The binder covers a patch of its target where a short strand runs between helices, with loops at either end. The target is C-type lectin domain family 2 member E-like, from the rodent family Cricetidae, and the sequence shown may be only one domain of it. The binder is an 80-residue miniprotein. Every structure and outcome here comes from computation, and no affinity has been measured.

Target sequence: SEHTSNWTSSQTSCMELGAHLTHFDSLEELNFLNRLKGYSATWIGLHRKSSEHPWMWTDNTEYNNLVPIRGEGEHAYLSDSGISSGRNYIHKRWICSKPYSYALQCPVVSAC

Starting binder sequence: SEEEIIKELEKLVKELEKAIKEGKSKEEIAKIINKIIEVAQKLEEPKEIEIQSEGYLELIILLGKDGAIFIPGKFKLKSN

In silico complex, binder last:
Amino acid sequence: SEHTSNWTSSQTSCMELGAHLTHFDSLEELNFLNRLKGYSATWIGLHRKSSEHPWMWTDNTEYNNLVPIRGEGEHAYLSDSGISSGRNYIHKRWICSKPYSYALQCPVVSAC
Amino acid sequence: SEEEIIKELEKLVKELEKAIKEGKSKEEIAKIINKIIEVAQKLEEPKEIEIQSEGYLELIILLGKDGAIFIPGKFKLKSN
């Protein structure tokens, strides 16, 4: 079957794997994600409370506007023309990412 | 050895597939995924791991240098 869901359920699904809806910090990473999505619009880990609020990643850090997000929605997704936004309830595919936690769990290697 | 690491990965993948089928808790599933990632990192080459249930692909795990990417279910990529 097809694995599509609304944004909130997509994030919950990622969290069940110990991950989060995907994050990017560079155009290189974004280009890679666009290749992975293929032809299907794909939820990513950006959301906002309204069009008057800044875009935030799922970890509550602010999006740096590396690429503009089009539309008036509160949740961001990858489209063939860039990054767009839509309402939570729309079903799309999604991608999760999980940074390797060994650096986060023990940032001072010598203390471990 | 690399062969021993691959065998351990195969064991963990089967363990994950069973846990998903049996509806184990999200905490238990996350533990198995973390073990898979930890063991797979011992291999220097990038890895793609496919998780299946009842003959259908449920999840792809792509292991990169700085983290893992999870792609839920592959389906109907082509209709022609």

In the starting model, the binder's third strand lies along the target's strand, with binder A68 and F70 forming backbone hydrogen bonds to target K98 and C96. The binder's second helix passes over target E16, L17 and Y100, while its second and third strands reach target L36. Each variant is built on the best design so far and compared with it.

The first variant makes the change A40->G in the binder's second helix, where the alanine has no consistent contact with the target. Predicted affinity is essentially unchanged. The glycine makes no contact either, and although glycine tends to weaken helices, no cost shows here. A40 stays.

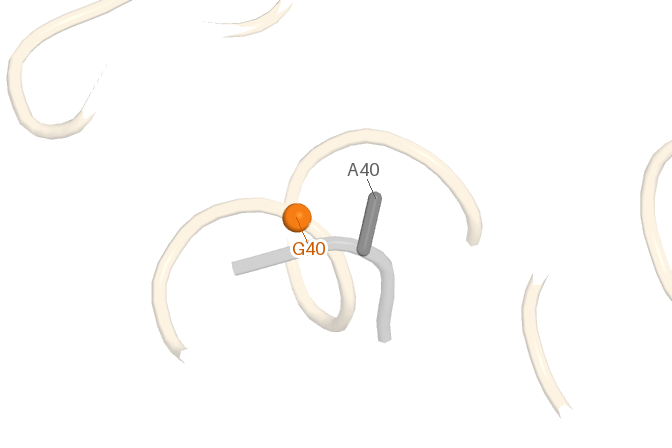
The A40->G change, with no target residue near enough to draw; in all close-ups the old side chain is gray, the new one orange and target residues blue. Throughout, dashed lines are the polar contacts of just the one model drawn; the text follows the consensus of the predictions, so the two can differ.

Next comes F70->Y, in the binder's third strand. Besides its backbone pairing with target C96, the phenylalanine rests its ring against target L17, A19, C96 and K98. Predicted affinity falls sharply, and the variant cannot be placed on the target with confidence. Tyrosine adds only a hydroxyl, but that group needs room and a hydrogen-bonding partner, which this largely nonpolar site may not offer.

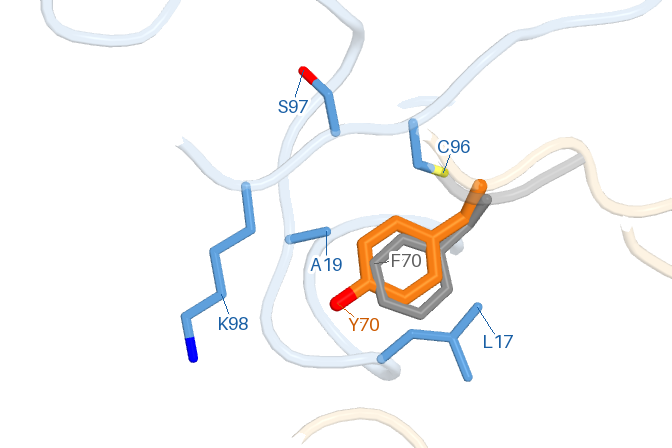
The F70->Y change, with target L17, A19, C96, S97 and K98.

The change I69->Y alters the neighboring strand position, where isoleucine touches F32 and L36 on a target helix. This variant is a better predicted binder. Tyrosine keeps those contacts, extends to target L33 and S97, and forms a hydrogen bond with target E29, while binder F70 also picks up contact with S97. The larger ring probably fills the space between the target's helix and strand more completely. Y69 is carried forward.

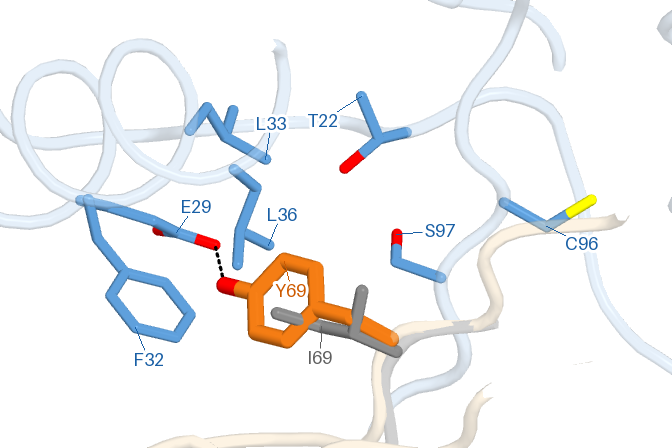
The I69->Y change, with target residues including E29, F32, L33, L36 and S97.

In the binder's second helix, A30->R replaces an alanine that only grazes target L17. Predicted affinity rises. The arginine lies along target E16, L17 and G18 and donates hydrogen bonds to the backbone of M15 and E16, though binder F70 gives up its contact with target S97. The target's helix ends here, and a helix end exposes carbonyl oxygens that suit a long, positively charged donor, which is the likely source of the gain. R30 joins Y69 in the best design so far.

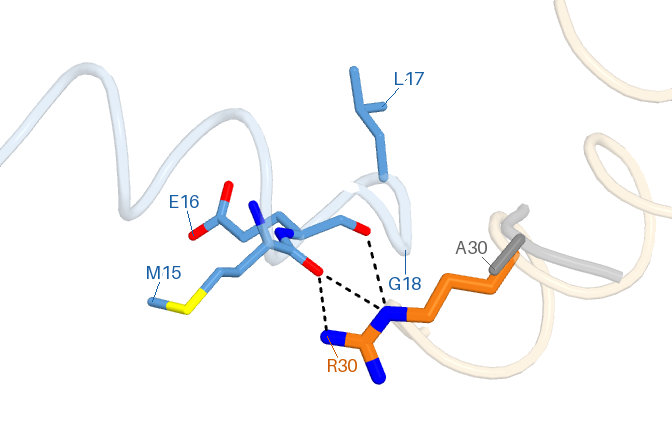
The A30->R change, with target M15, E16, L17 and G18.

One helical turn away, K26->R changes a binder lysine that leans on target E16. The computed result is about the same as before. Arginine touches the same glutamate and adds nothing new, so either long, positive side chain seems adequate. The design keeps K26.

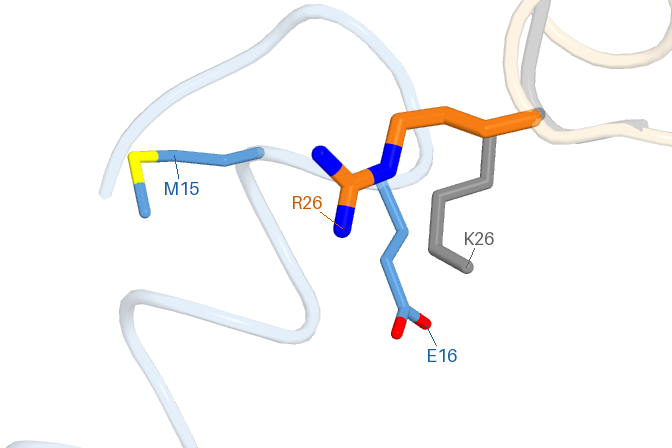
The K26->R change, with target M15 and E16.

The next variant combines D66->K and F75->L, both in binder loops. D66 makes a backbone hydrogen bond with target Y100 and sits near the like charge of target E29, while F75 touches target R93. The pair is computed to be strongly unfavorable. K66 keeps the backbone bond and forms a salt bridge with target D25, whereas L75 has no lasting contact. The contacts do not readily explain so large a loss, and neither change can be blamed alone. An attractive new charge pair does not guarantee a better prediction.

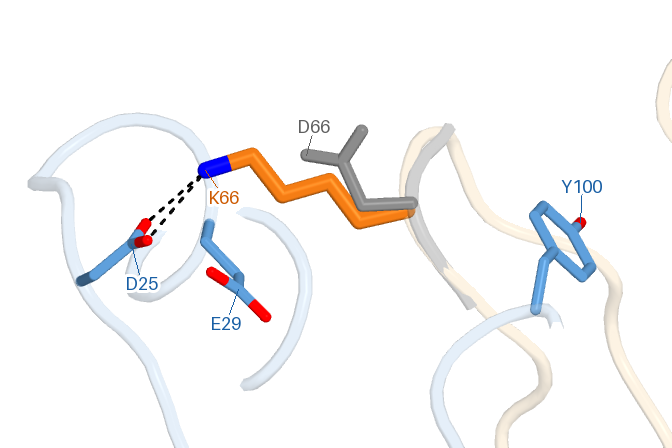
The D66->K change, with target D25, E29 and Y100.

With L59->K, the change moves to the binder's second strand, where the leucine just brushes target L17. The variant is a much poorer predicted binder, and no reliable arrangement of the complex emerges. So light a contact hardly accounts for this. The leucine may help hold the binder's own core together, or a charge may be unwelcome so close to the nonpolar L17.

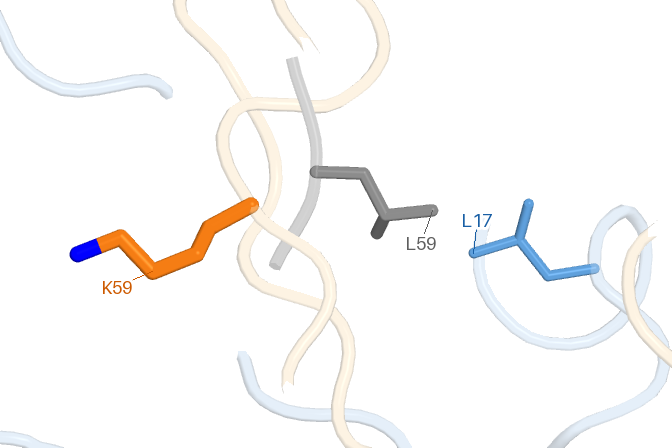
The L59->K change beside target L17, with the variant superimposed on the earlier design's pose.

D66->A and Y69->I are then made together. Binder D66 is still near target E29 and bonded through its backbone to Y100, and binder Y69 lies against target F32, L33, L36 and S97. Predicted affinity drops steeply, leaving no trustworthy model of the complex. Returning to isoleucine presumably gives up the earlier gain, but the starting design docked with I69, so losing the aspartate may contribute as well. The two effects cannot be separated here.

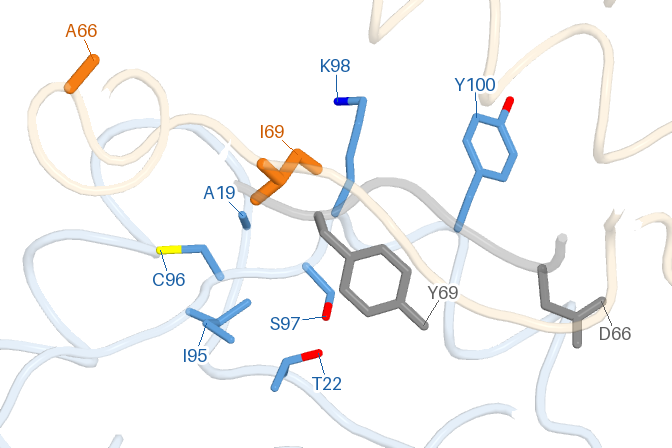
The Y69->I and D66->A changes, with target residues including I95, C96, S97, K98 and Y100.

Another pairing is Q41->I with F75->V. In the binder's second helix Q41 touches target Y100, and in the loop F75 touches target R93. Predicted affinity holds roughly level. I41 keeps Y100 and reaches target L104, as does binder E38, while binder L63 loses a contact with Y100 and V75 has no regular partner. Small gains and losses may cancel, and the ring at position 75 appears dispensable, at least alongside I41. Neither change is kept.

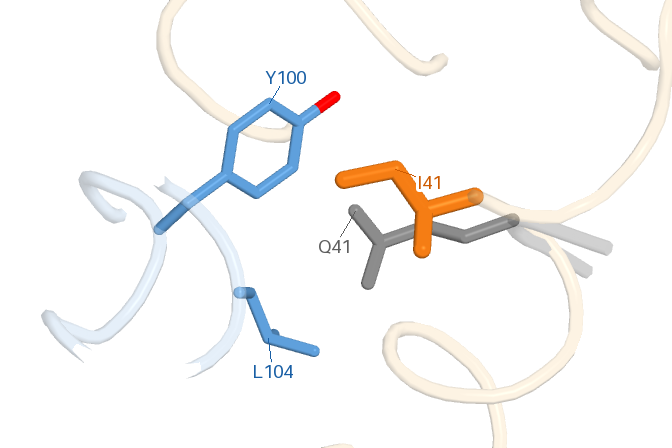
The Q41->I change, with target Y100 and L104.

F70->Y is now tried in the design carrying R30 and Y69, where the phenylalanine still sits among target L17, A19, C96 and K98. The change is computed to be highly unfavorable. This time there is a model to inspect: tyrosine retains the backbone pairing and most of the contacts, but no longer touches K98. Binder N34 gains a hydrogen bond to K98, and binder R30 loses its bond to target M15. Together, the two tyrosine variants suggest a snug site where an extra hydroxyl disturbs the surrounding fit.

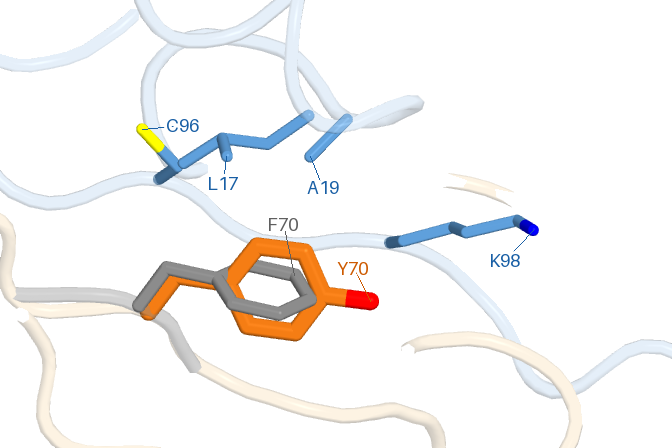
The F70->Y change, with target L17, A19, C96 and K98.

The change A68->R falls in the binder's third strand, at an alanine whose backbone pairs with target K98. Predicted affinity falls a long way, and the binder finds no convincing position. Arginine could in principle make the same backbone bond, so its side chain is the likely trouble. Strand side chains alternate direction, which should put this one on the same face as F70, with little room for a bulky, charged group.

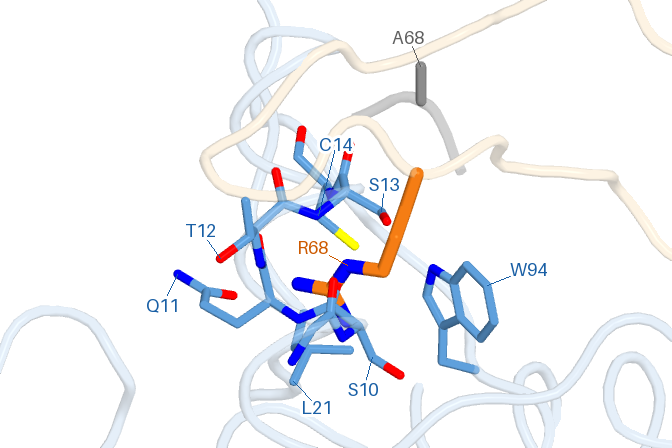
The A68->R change, with the variant superimposed on the earlier design's pose and target residues including S9 to C14, L21 and W94.

R30->L replaces the binder arginine that lies along target E16, L17 and G18 and bonds to the backbone of M15 and E16. The result is a poorer predicted binder. Leucine touches only L17 and cannot donate side-chain hydrogen bonds, and binder I33 also loses contact with L17. Since arginine outperforms both alanine and leucine, its reach and polar tip probably matter more than nonpolar bulk. R30 stays.

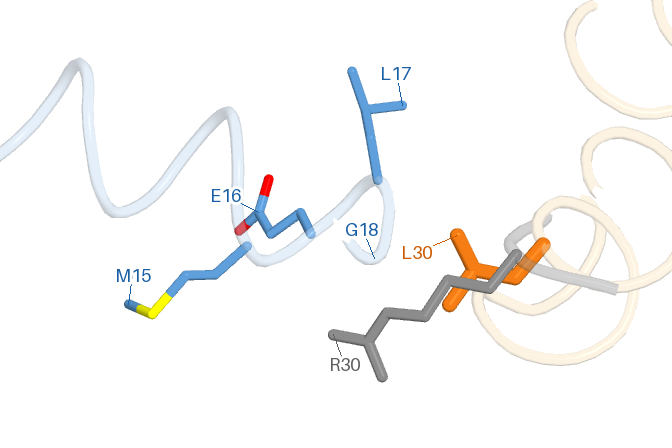
The R30->L change, with target M15, E16, L17 and G18.

Further along the binder's second helix, I37->E changes an isoleucine that rests against target K98 and Y100. Predicted affinity is far lower, and the modelled placement is too uncertain to read contacts from. A glutamate beside a lysine might seem a good match, but much of a lysine side chain is hydrocarbon. The isoleucine probably covers that stem and the tyrosine ring, a job for which a carboxylate is poorly suited.

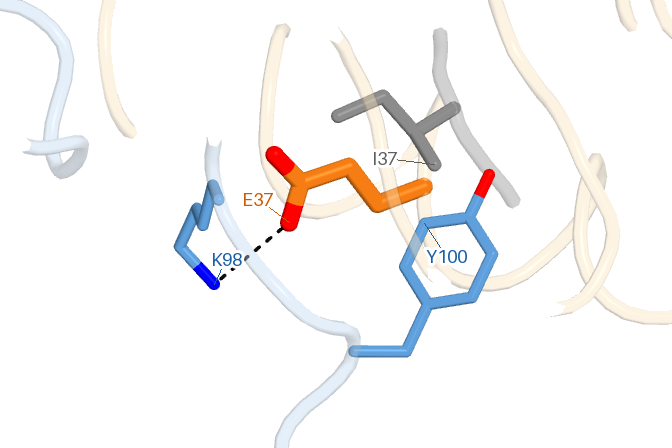
The I37->E change, with target K98 and Y100.

With Y69->S, a small residue takes the place of the binder ring that spans target F32, L33, L36 and S97. This is computed to be very unfavorable, with no dependable docking. Serine has a hydroxyl, but it can neither reach as far nor cover the same nonpolar surface. The order of preference here, tyrosine over isoleucine and far over serine, points to the value of filling this space.

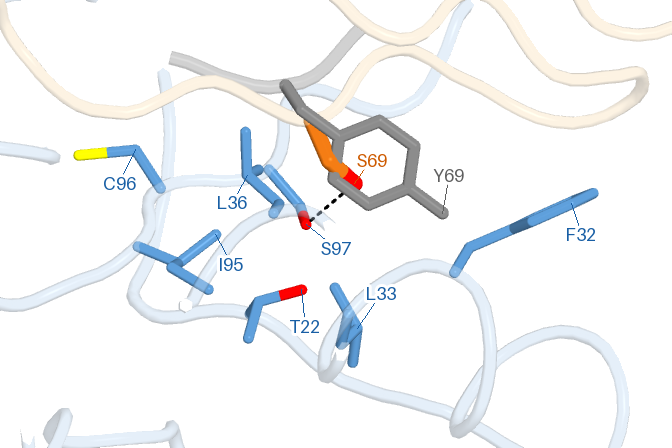
The Y69->S change, with target residues including F32, L33, L36 and S97.

The change I33->S affects the binder's second helix, where the isoleucine meets target L17. Predicted affinity falls heavily. Serine forms a hydrogen bond to the L17 backbone and touches target K98, but binder R30 loses its bond to the backbone of target E16, and binder L63 comes away from target Y100. The new polar contact apparently cannot repay the loss of nonpolar packing, and the effects elsewhere suggest that the binder sits a little differently.

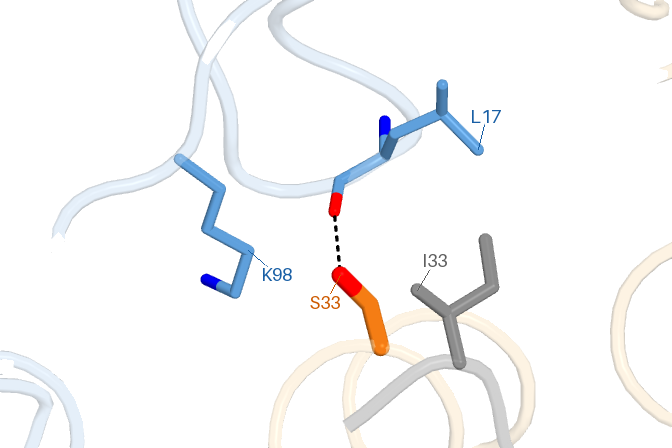
The I33->S change, with target L17 and K98.

I37->Q returns to the binder isoleucine lying on target K98 and Y100. The variant is a far poorer predicted binder, and its position on the target is unresolved. Glutamine resembles glutamate without the charge, so charge alone is unlikely to explain the earlier result. Both variants fit a need for a nonpolar side chain here.

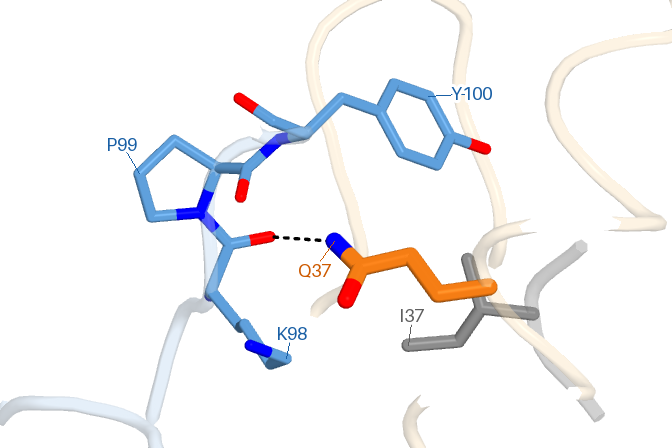
The I37->Q change, with target K98, P99 and Y100.

D66->E and I71->R are introduced together. Binder D66 has its backbone bond to target Y100 and lies near target E29, while I71, in the binder's third strand, touches target L36. Predicted affinity declines sharply, and no credible complex is obtained. Placing arginine against a leucine is the more drastic move and a plausible cause. However, every variant that alters D66 has fared badly, always with a second change, so the cause remains open.

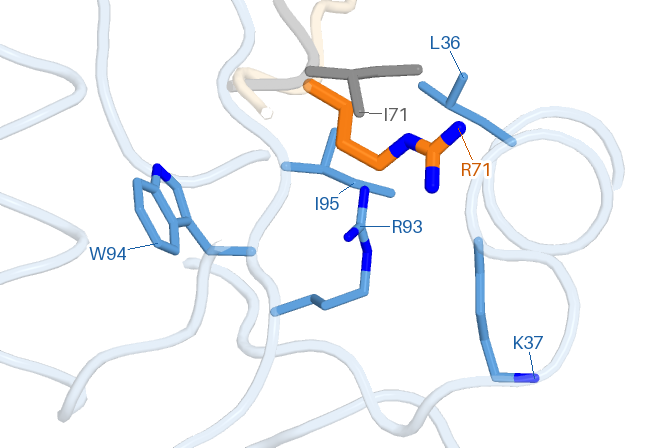
The I71->R change, with target L36, K37, R93, W94 and I95.

The following variant pairs I33->L with G67->R. Binder I33 touches target L17, and G67, in the binder's third strand, contributes only a backbone hydrogen bond to target Y100. Predicted affinity goes up. The leucine preserves the contact with L17. The arginine keeps the backbone bond, stretches across target H23, S97, K98 and P99, and forms a hydrogen bond with S97. Binder N34 also gains a hydrogen bond to K98. Covering surface that glycine left bare is a plausible benefit, but neither change is tested alone, so the credit belongs to the pair. Both are carried forward.

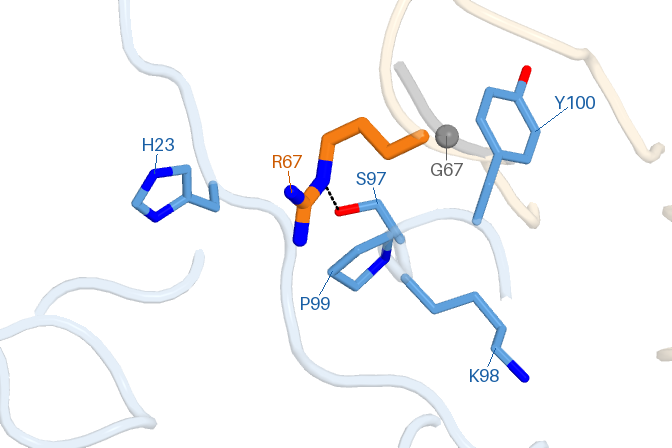
The G67->R change, with target H23, S97, K98, P99 and Y100.

In a binder loop, K74->N replaces a lysine that makes only glancing contact with target S1. Predicted affinity barely moves. Asparagine skims target S1 and H3, and such loose contacts at the edge of the interface probably count for little. K74 is retained.

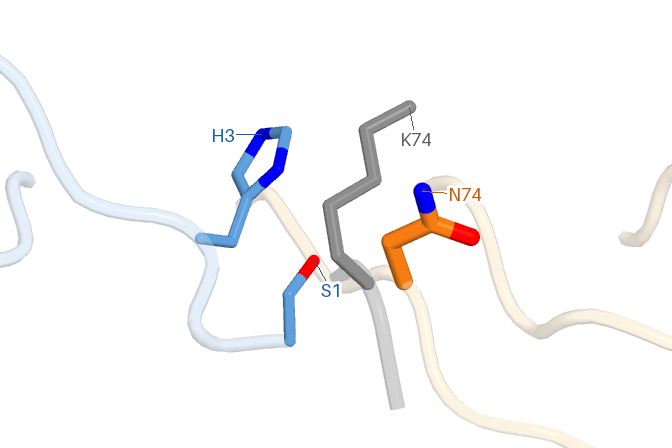
The K74->N change, with target S1 and H3.

The best design overall carries A30->R, I33->L, G67->R and I69->Y. It is a far better predicted binder than the starting design, and its interface is modelled with confidence.

Final binder sequence: SEEEIIKELEKLVKELEKAIKEGKSKEEIRKILNKIIEVAQKLEEPKEIEIQSEGYLELIILLGKDRAYFIPGKFKLKSN

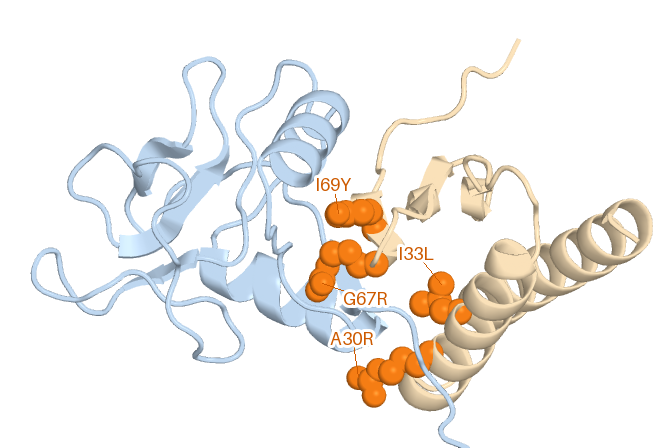
The whole final complex, with the target in pale blue, the binder in pale orange and side chains that differ from the start as orange spheres.

For this target, the predictions favor a binder strand and adjoining loops that make backbone hydrogen bonds with target R93, C96, K98 and Y100, flanked by well-fitted side chains. Binder position 70 does best as phenylalanine against target L17 and A19, position 69 as a large aromatic ring across target F32, L33 and L36, and position 68 as the small alanine. On the binder's helix, they favor isoleucine or leucine at 33 against target L17, isoleucine at 37 against target Y100, and arginine at 30 to meet the backbone of target M15 and E16. Arginine at 67, reaching toward target H23 and S97, is favored in combination with leucine at 33.

The predictions argue against a hydroxyl on the ring at binder position 70, serine at 33 or 69, polar side chains at 37, lysine at 59 and arginine at 68. Keeping binder D66 and I71 is prudent, though neither is tested alone. Binder positions 26, 40 and 74, and 41 and 75 together, accept the changes tried with little computed effect.